The target was a stress-response A/B barrel domain-containing protein from Betaproteobacteria, and the sequence used may represent a single domain of it. The binding site was largely helical, comprising two stretches of the chain and a short loop leading into the second.

Target sequence: MIHHLVLFRLRPGVAREDARLARVLAQMDELPGRIGLIRGWEHGWNLVADAQAWDYGLHAQFGDRAALEAYFDHPAHLPVLAQWEEIAELAFCDFEE

The starting design was a helical minibinder of 77 residues: SEAERLLDEMERRIEYYEANWPDFDRETRRRLGVLTGRYKNQRMAREGGEVEDEEAAEEAARAANEELQRIIEEHLQ

Predicted complex (target, then binder):
Amino acid sequence: MIHHLVLFRLRPGVAREDARLARVLAQMDELPGRIGLIRGWEHGWNLVADAQAWDYGLHAQFGDRAALEAYFDHPAHLPVLAQWEEIAELAFCDFEE
Amino acid sequence: SEAERLLDEMERRIEYYEANWPDFDRETRRRLGVLTGRYKNQRMAREGGEVEDEEAAEEAARAANEELQRIIEEHLQ
Repeated sequence: MIHHLVLFRLRPGVAREDARLARVLAQMDELPGRIGLIRGWEHGWNLVADAQAWDYGLHAQFGDRAALEAYFDHPAHLPVLAQWEEIAELAFCDFEE
Repeated sequence: SEAERLLDEMERRIEYYEANWPDFDRETRRRLGVLTGRYKNQRMAREGGEVEDEEAAEEAARAANEELQRIIEEHLQ
């Protein structure tokens, strides 16, 4: 099982009420129904205030590395990634369990 | 409107890409992802009544559509 963790930090000037954020979150919720490679899909806002905390997190799961790589290049995923990158910084870590 | 017509043209090419995406290399998929994202943002903004400058929206749609056409046509050659 591959675990795909992504952290998002909103760029300066991007509020939680930003229409671009609302749009990308709606599209993100649609990905499990459009990409059969996804085995786990959870995301949400940071709950604990800390100087080191990022704003939003995603935990996705895939059966193997080939599934993760196909997801990364998937035509349903890439537009969501591009829209996120306009409004946030991204950091990620992929690990096997 | 002209912007809506341009978005309809983009949609057809995006549907072609989505049906054939394994045939495109990684760099091209990334470019098409950006264009698809711009298309989706413009559609959602129109549905929400958030288009404030119709002329600017049309210009953006035309530019995105031209790049999308170029990529798809080059692929078909």

On the target, one side of the site ran from A19 to Q27 and the other from D73 to E86, with H74 and P75 in the loop. The binder approached mainly through its second helix, assisted by Y17 and W21 from the first helix and E50 from a loop. All structures and outcomes described here were computed, and no affinity measurement supports them. Each variant was built on, and compared with, the best design up to that point, termed the reference.

The first variant, K40L, replaced a lysine in the binder's second helix that rested against target Q27 and lay near the like charge of target R34. Predicted binding was greatly improved, and the variant became the reference. Leucine kept the contact with Q27, so the gain probably came from removing electrostatic repulsion while retaining a nonpolar surface for packing.

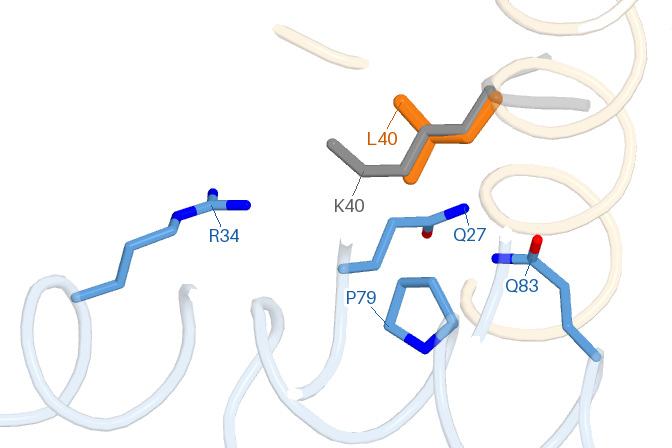
K40L with target Q27, R34, P79 and Q83, showing the old side chain in gray, the new one in orange and the target's residues in blue. Each close-up shows one of several predicted models, with close polar atoms joined by dashes; the discussion ignores those that don't recur across predictions.

R26L+G37I altered two positions in the same helix: R26, which formed a salt bridge with target D73, and G37, which grazed target P79 and Q83. The pair was predicted to be strongly deleterious, and the binder could no longer be placed reliably. A branched side chain may not fit where glycine approached the target, although the lost salt bridge could also have contributed.

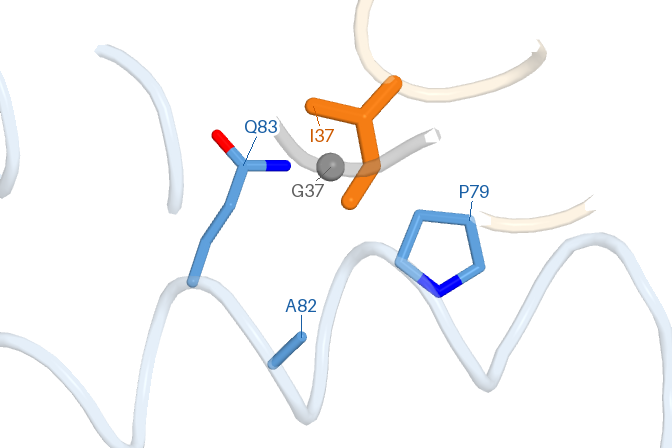
G37I with target P79, A82 and Q83.

In R30Y+N41T, the binder's arginine had only marginal contact with target L78. The asparagine, hydrogen-bonded to target Q83 in the starting design, now lay against target R23 and bonded to it instead. This variant ranked far lower and yielded no dependable complex. The shorter threonine may have failed to reach R23, but its effect could not be separated from that of the tyrosine.

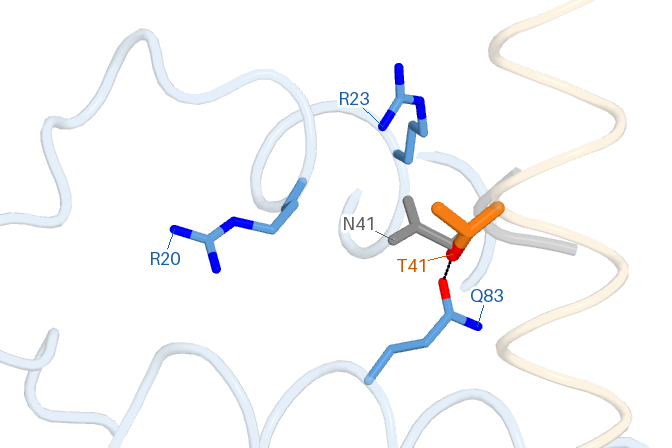
N41T with target R20, R23 and Q83.

N41F changed the same R23-bonded asparagine on its own. The calculation strongly disfavored it, again leaving the binding mode uncertain. Phenylalanine is bulky and lacks a side-chain oxygen to accept a hydrogen bond from arginine, and either property could account for the loss.

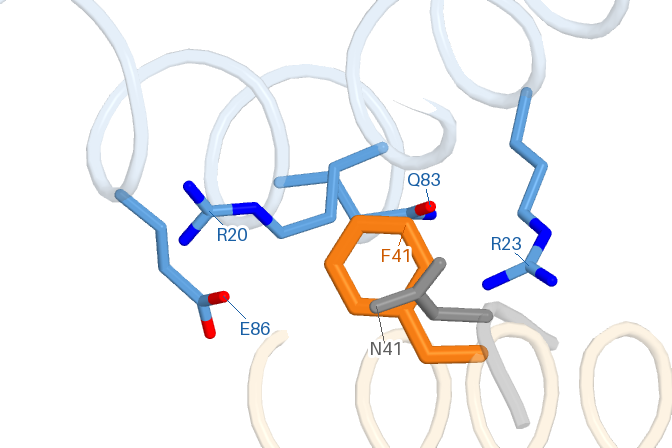
N41F with target R20, R23, Q83 and E86.

T36L+M44I exchanged the binder threonine lying against target P79 and the methionine covering target R23 and Q27. The modelled interaction became much weaker, with no trustworthy placement of the binder. Both new residues were hydrophobic, which suggested a problem of shape: leucine is larger than threonine, and isoleucine lacks the flexible reach of methionine. Neither could be singled out.

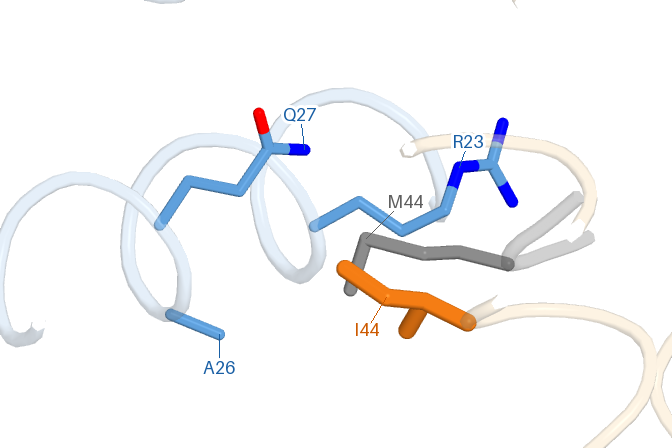
M44I with target R23, A26 and Q27.

E59A removed a glutamate from the binder's third helix that had no persistent contact with the target. Predicted binding was essentially unchanged, and the mutation was not retained. Alanine likewise stayed clear of the target, consistent with a position outside the interface.

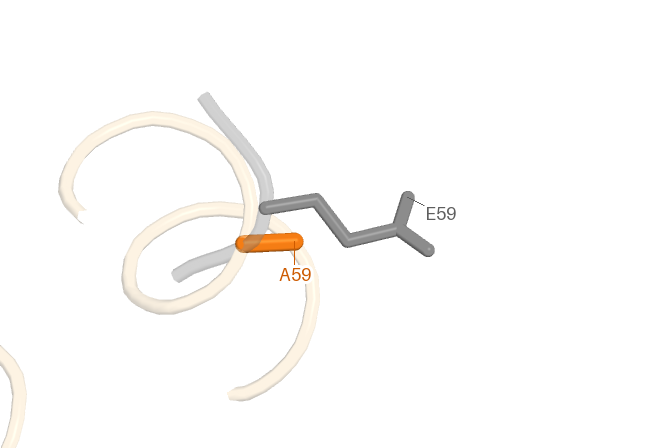
E59A, with no target residue near enough to be drawn.

R29I+G33V replaced binder R29, salt-bridged to target D73, and G33, which brushed target L78, P79 and A82. The variant ranked far below the reference and had no well-defined bound position. Loss of the charge pair and crowding at the glycine were both plausible causes; β-branched residues are also relatively poor helix formers.

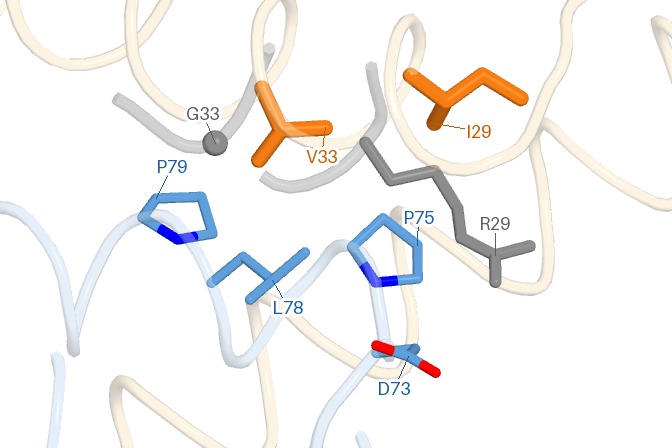
R29I+G33V laid onto the pose of the earlier design, with target D73, P75, L78 and P79.

L40M+A45M lengthened the binder leucine beside target Q27 and an alanine at the fringe of target R23. The combination was predicted to be highly deleterious. Yet M40 reached both Q27 and P79, M45 lay against R23, and binder N41 gained a hydrogen bond to target Q83. These contacts did not explain the result, and showed that added contact need not raise predicted affinity.

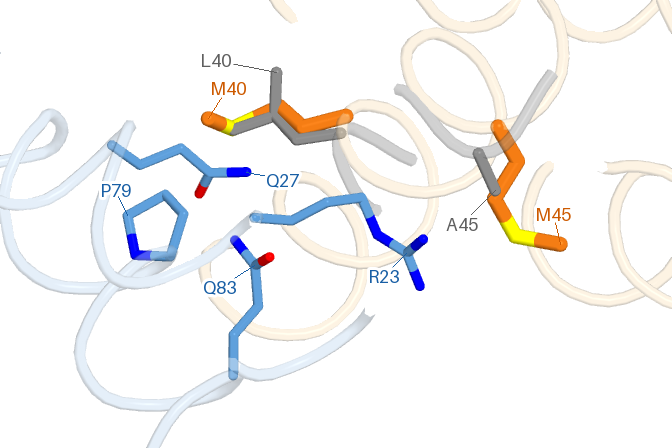
L40M+A45M with target R23, Q27, P79 and Q83.

R38K+L40E changed a binder arginine in slight contact with target E86, together with the leucine against target Q27. Predicted binding was reduced. K38 had no lasting partner, and E40 only skimmed target Q27, R34, P79 and Q83. A charge complementary to R34 apparently did not make up for the leucine's packing, though the change at position 38 may have shared responsibility.

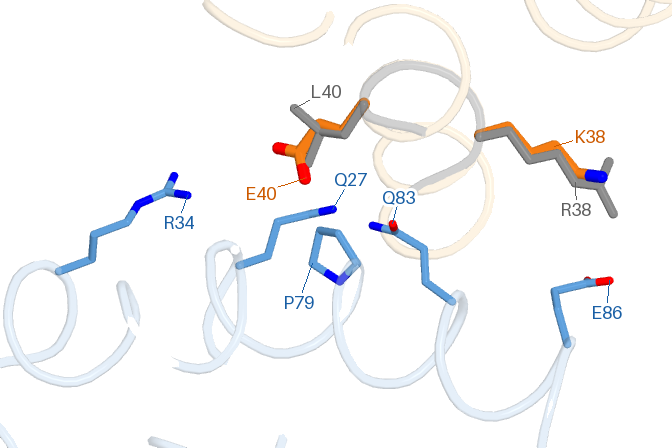
R38K+L40E with target Q27, R34, P79, Q83 and E86.

R26L+R29K replaced both binder arginines that formed salt bridges with target D73. The calculation favored this variant, which became the reference. K29 preserved a salt bridge and also lay against D73, whereas L26 hardly reached it. Binder W21 gained a hydrogen bond to the D73 backbone and a contact with target L78, while binder Y17 lost its contact with target P75. One positive partner for D73 thus seemed sufficient, and the better-seated tryptophan may have supplied the gain. Because R26L was tolerated here, G37I became the likelier cause of the earlier loss with R26L+G37I.

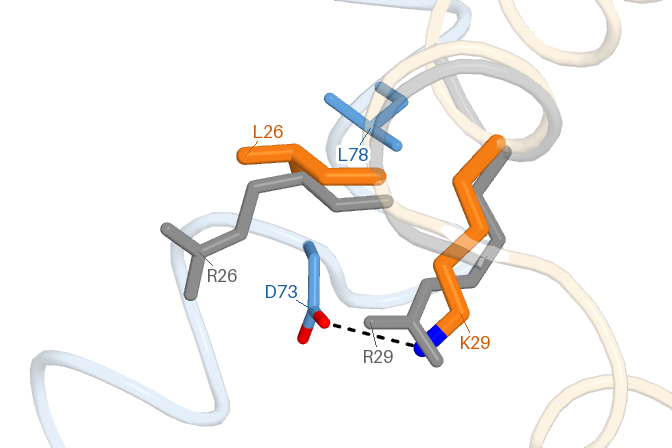
R26L+R29K with target D73 and L78.

E18K+K29E reversed two binder charges, at a first-helix glutamate bordering target P75 and at the lysine paired with target D73. The modelled interaction weakened sharply, and no reliable complex was obtained. Placing a carboxylate opposite D73 would turn attraction into repulsion, the most natural explanation, although E18K was not tested separately.

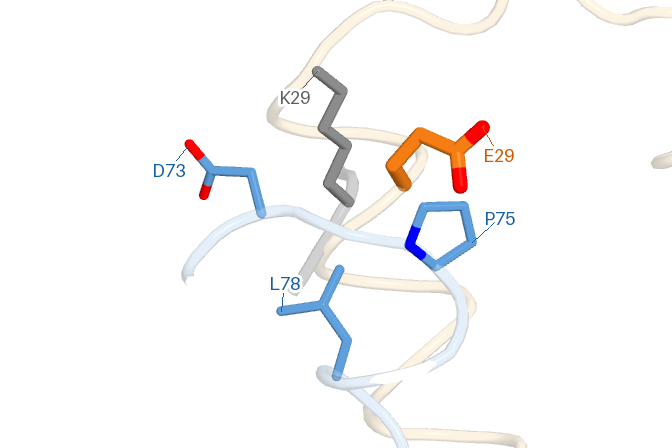
K29E with target D73, P75 and L78.

N41H introduced an imidazole in place of the binder amide that was hydrogen-bonded to target R23. It was strongly disfavored by the calculation. The histidine lay against target R20 and R23, but the hydrogen bond was gone. Together with the phenylalanine result, this suggested that contact from a ring could not substitute for a small, well-placed acceptor.

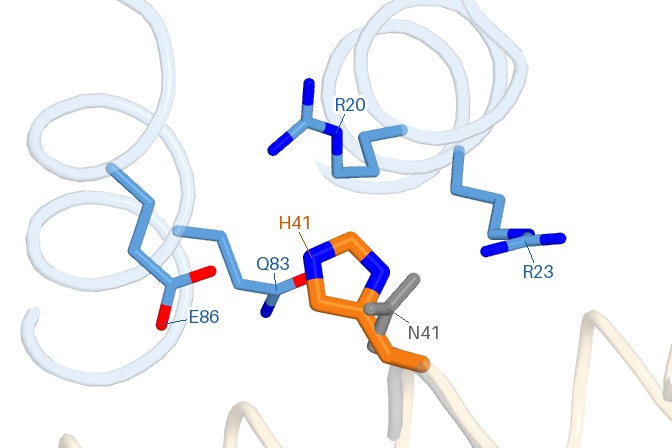
N41H with target R20, R23 and Q83, and E86 nearby.

L26R+N41D restored arginine at binder position 26, where leucine had only grazed target D73, and made the asparagine bonded to target R23 acidic. The pair was predicted to be beneficial and became the reference. D41 formed a salt bridge and a backbone-mediated hydrogen bond with R23, binder A45 settled against the same arginine, and R26 found no stable partner. Aspartate, similar in size to asparagine but complementary in charge to R23, was the probable source of the gain, although it was not isolated.

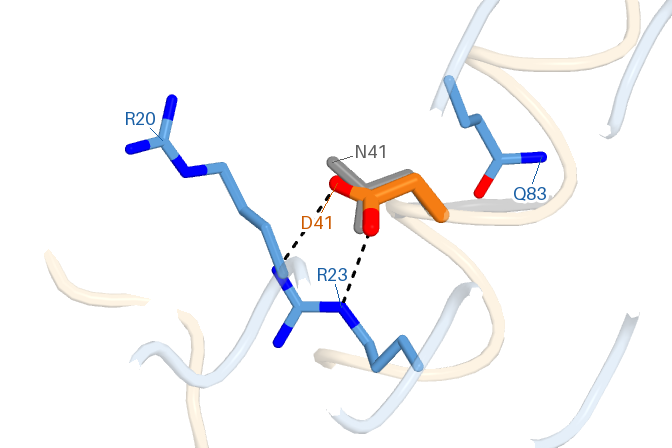
N41D with target R20, R23 and Q83.

E27P+T36I combined mutation of a second-helix glutamate that did not steadily engage the target with mutation of the threonine against target P79. The variant ranked lower. Binder P27 remained out of contact and I36 still met P79, so the contacts offered no explanation; either helix strain from proline or the bulk of isoleucine was conceivable.

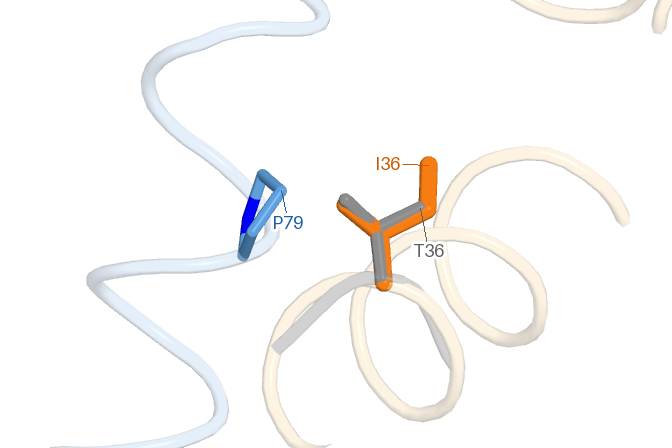
T36I with target P79.

E27P+E59A replaced two binder glutamates, neither in sustained contact with the target. The effect was predicted to be neutral, and the reference was kept. Neither new residue engaged the target. Proline thus appeared tolerable at position 27, perhaps because it lay near the start of the helix, where proline is least disruptive.

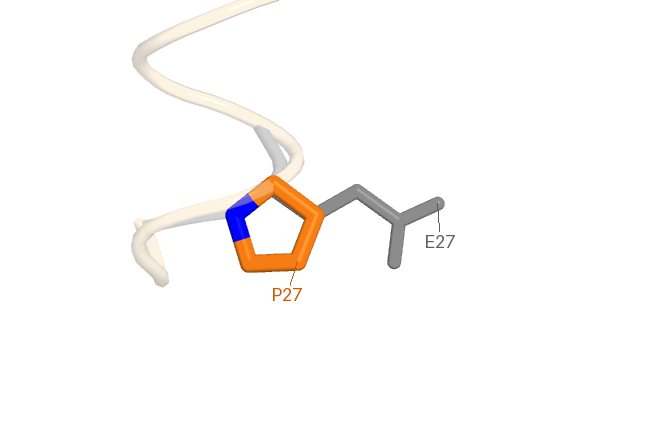
E27P, with no target residue within drawing range.

T36I was also examined alone, replacing the binder threonine beside target P79. The modelled interaction became weaker, indicating that this mutation was enough to explain the decline with E27P+T36I. Isoleucine maintained the P79 contact, so the cause was not evident, but a preference for threonine's smaller size or its hydroxyl would also fit the result with T36L+M44I.

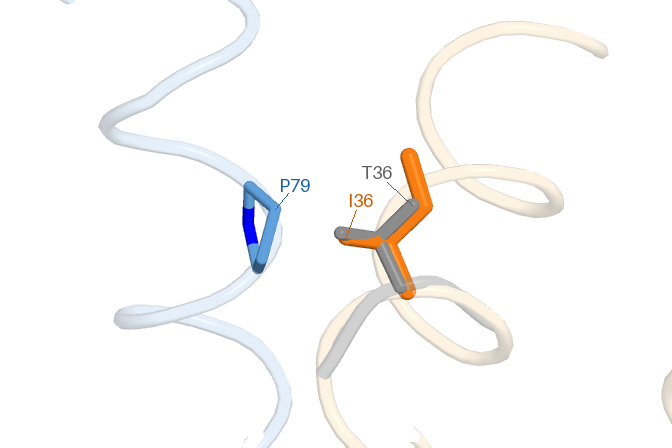
T36I as a single mutation, with target P79.

The best design overall was therefore the reference established by L26R+N41D. With position 26 returned to arginine, it differed from the start by R29K+K40L+N41D. It ranked far higher than the starting design, and its interface was predicted with confidence.

Final sequence: SEAERLLDEMERRIEYYEANWPDFDRETKRRLGVLTGRYLDQRMAREGGEVEDEEAAEEAARAANEELQRIIEEHLQ

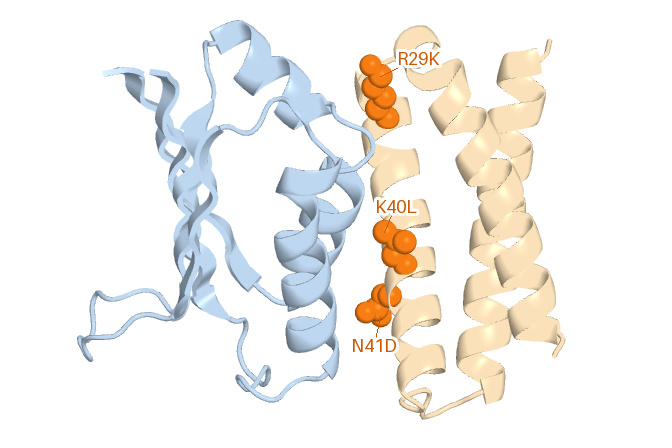
The final complex, with the target in pale blue, the binder in pale orange and the side chains that differ from the start as orange spheres.

Taken together, the predictions favored a binder that surrounded target R23 with acidic and nonpolar groups: D41 and E50 formed salt bridges, while M44 and A45 provided packing. Position 41 was best served by a small oxygen-bearing acceptor, and position 40 by leucine against target Q27 rather than lysine near target R34. Along the other side of the site, binder T36 met P79, V34 met A82, G37 hydrogen-bonded through its backbone to Q83, and R38 paired with E86. Binder W21 lay against target H74, P75 and L78 and bonded to the D73 backbone. A positive residue at position 29 was present in every favored variant, although its salt bridge to D73 was not among the final design's principal contacts.

The calculation argued against rings at position 41 and a larger hydrophobic residue at 36, whereas positions 26, 27 and 59 appeared permissive. On the less certain evidence of paired mutations, it also disfavored branched residues in place of G33 or G37, an acid at 29 or 40, isoleucine at 44, and methionines at 40 and 45 together. Close fit and matched charge, more than added hydrophobic bulk, were what the predictions favored on this surface.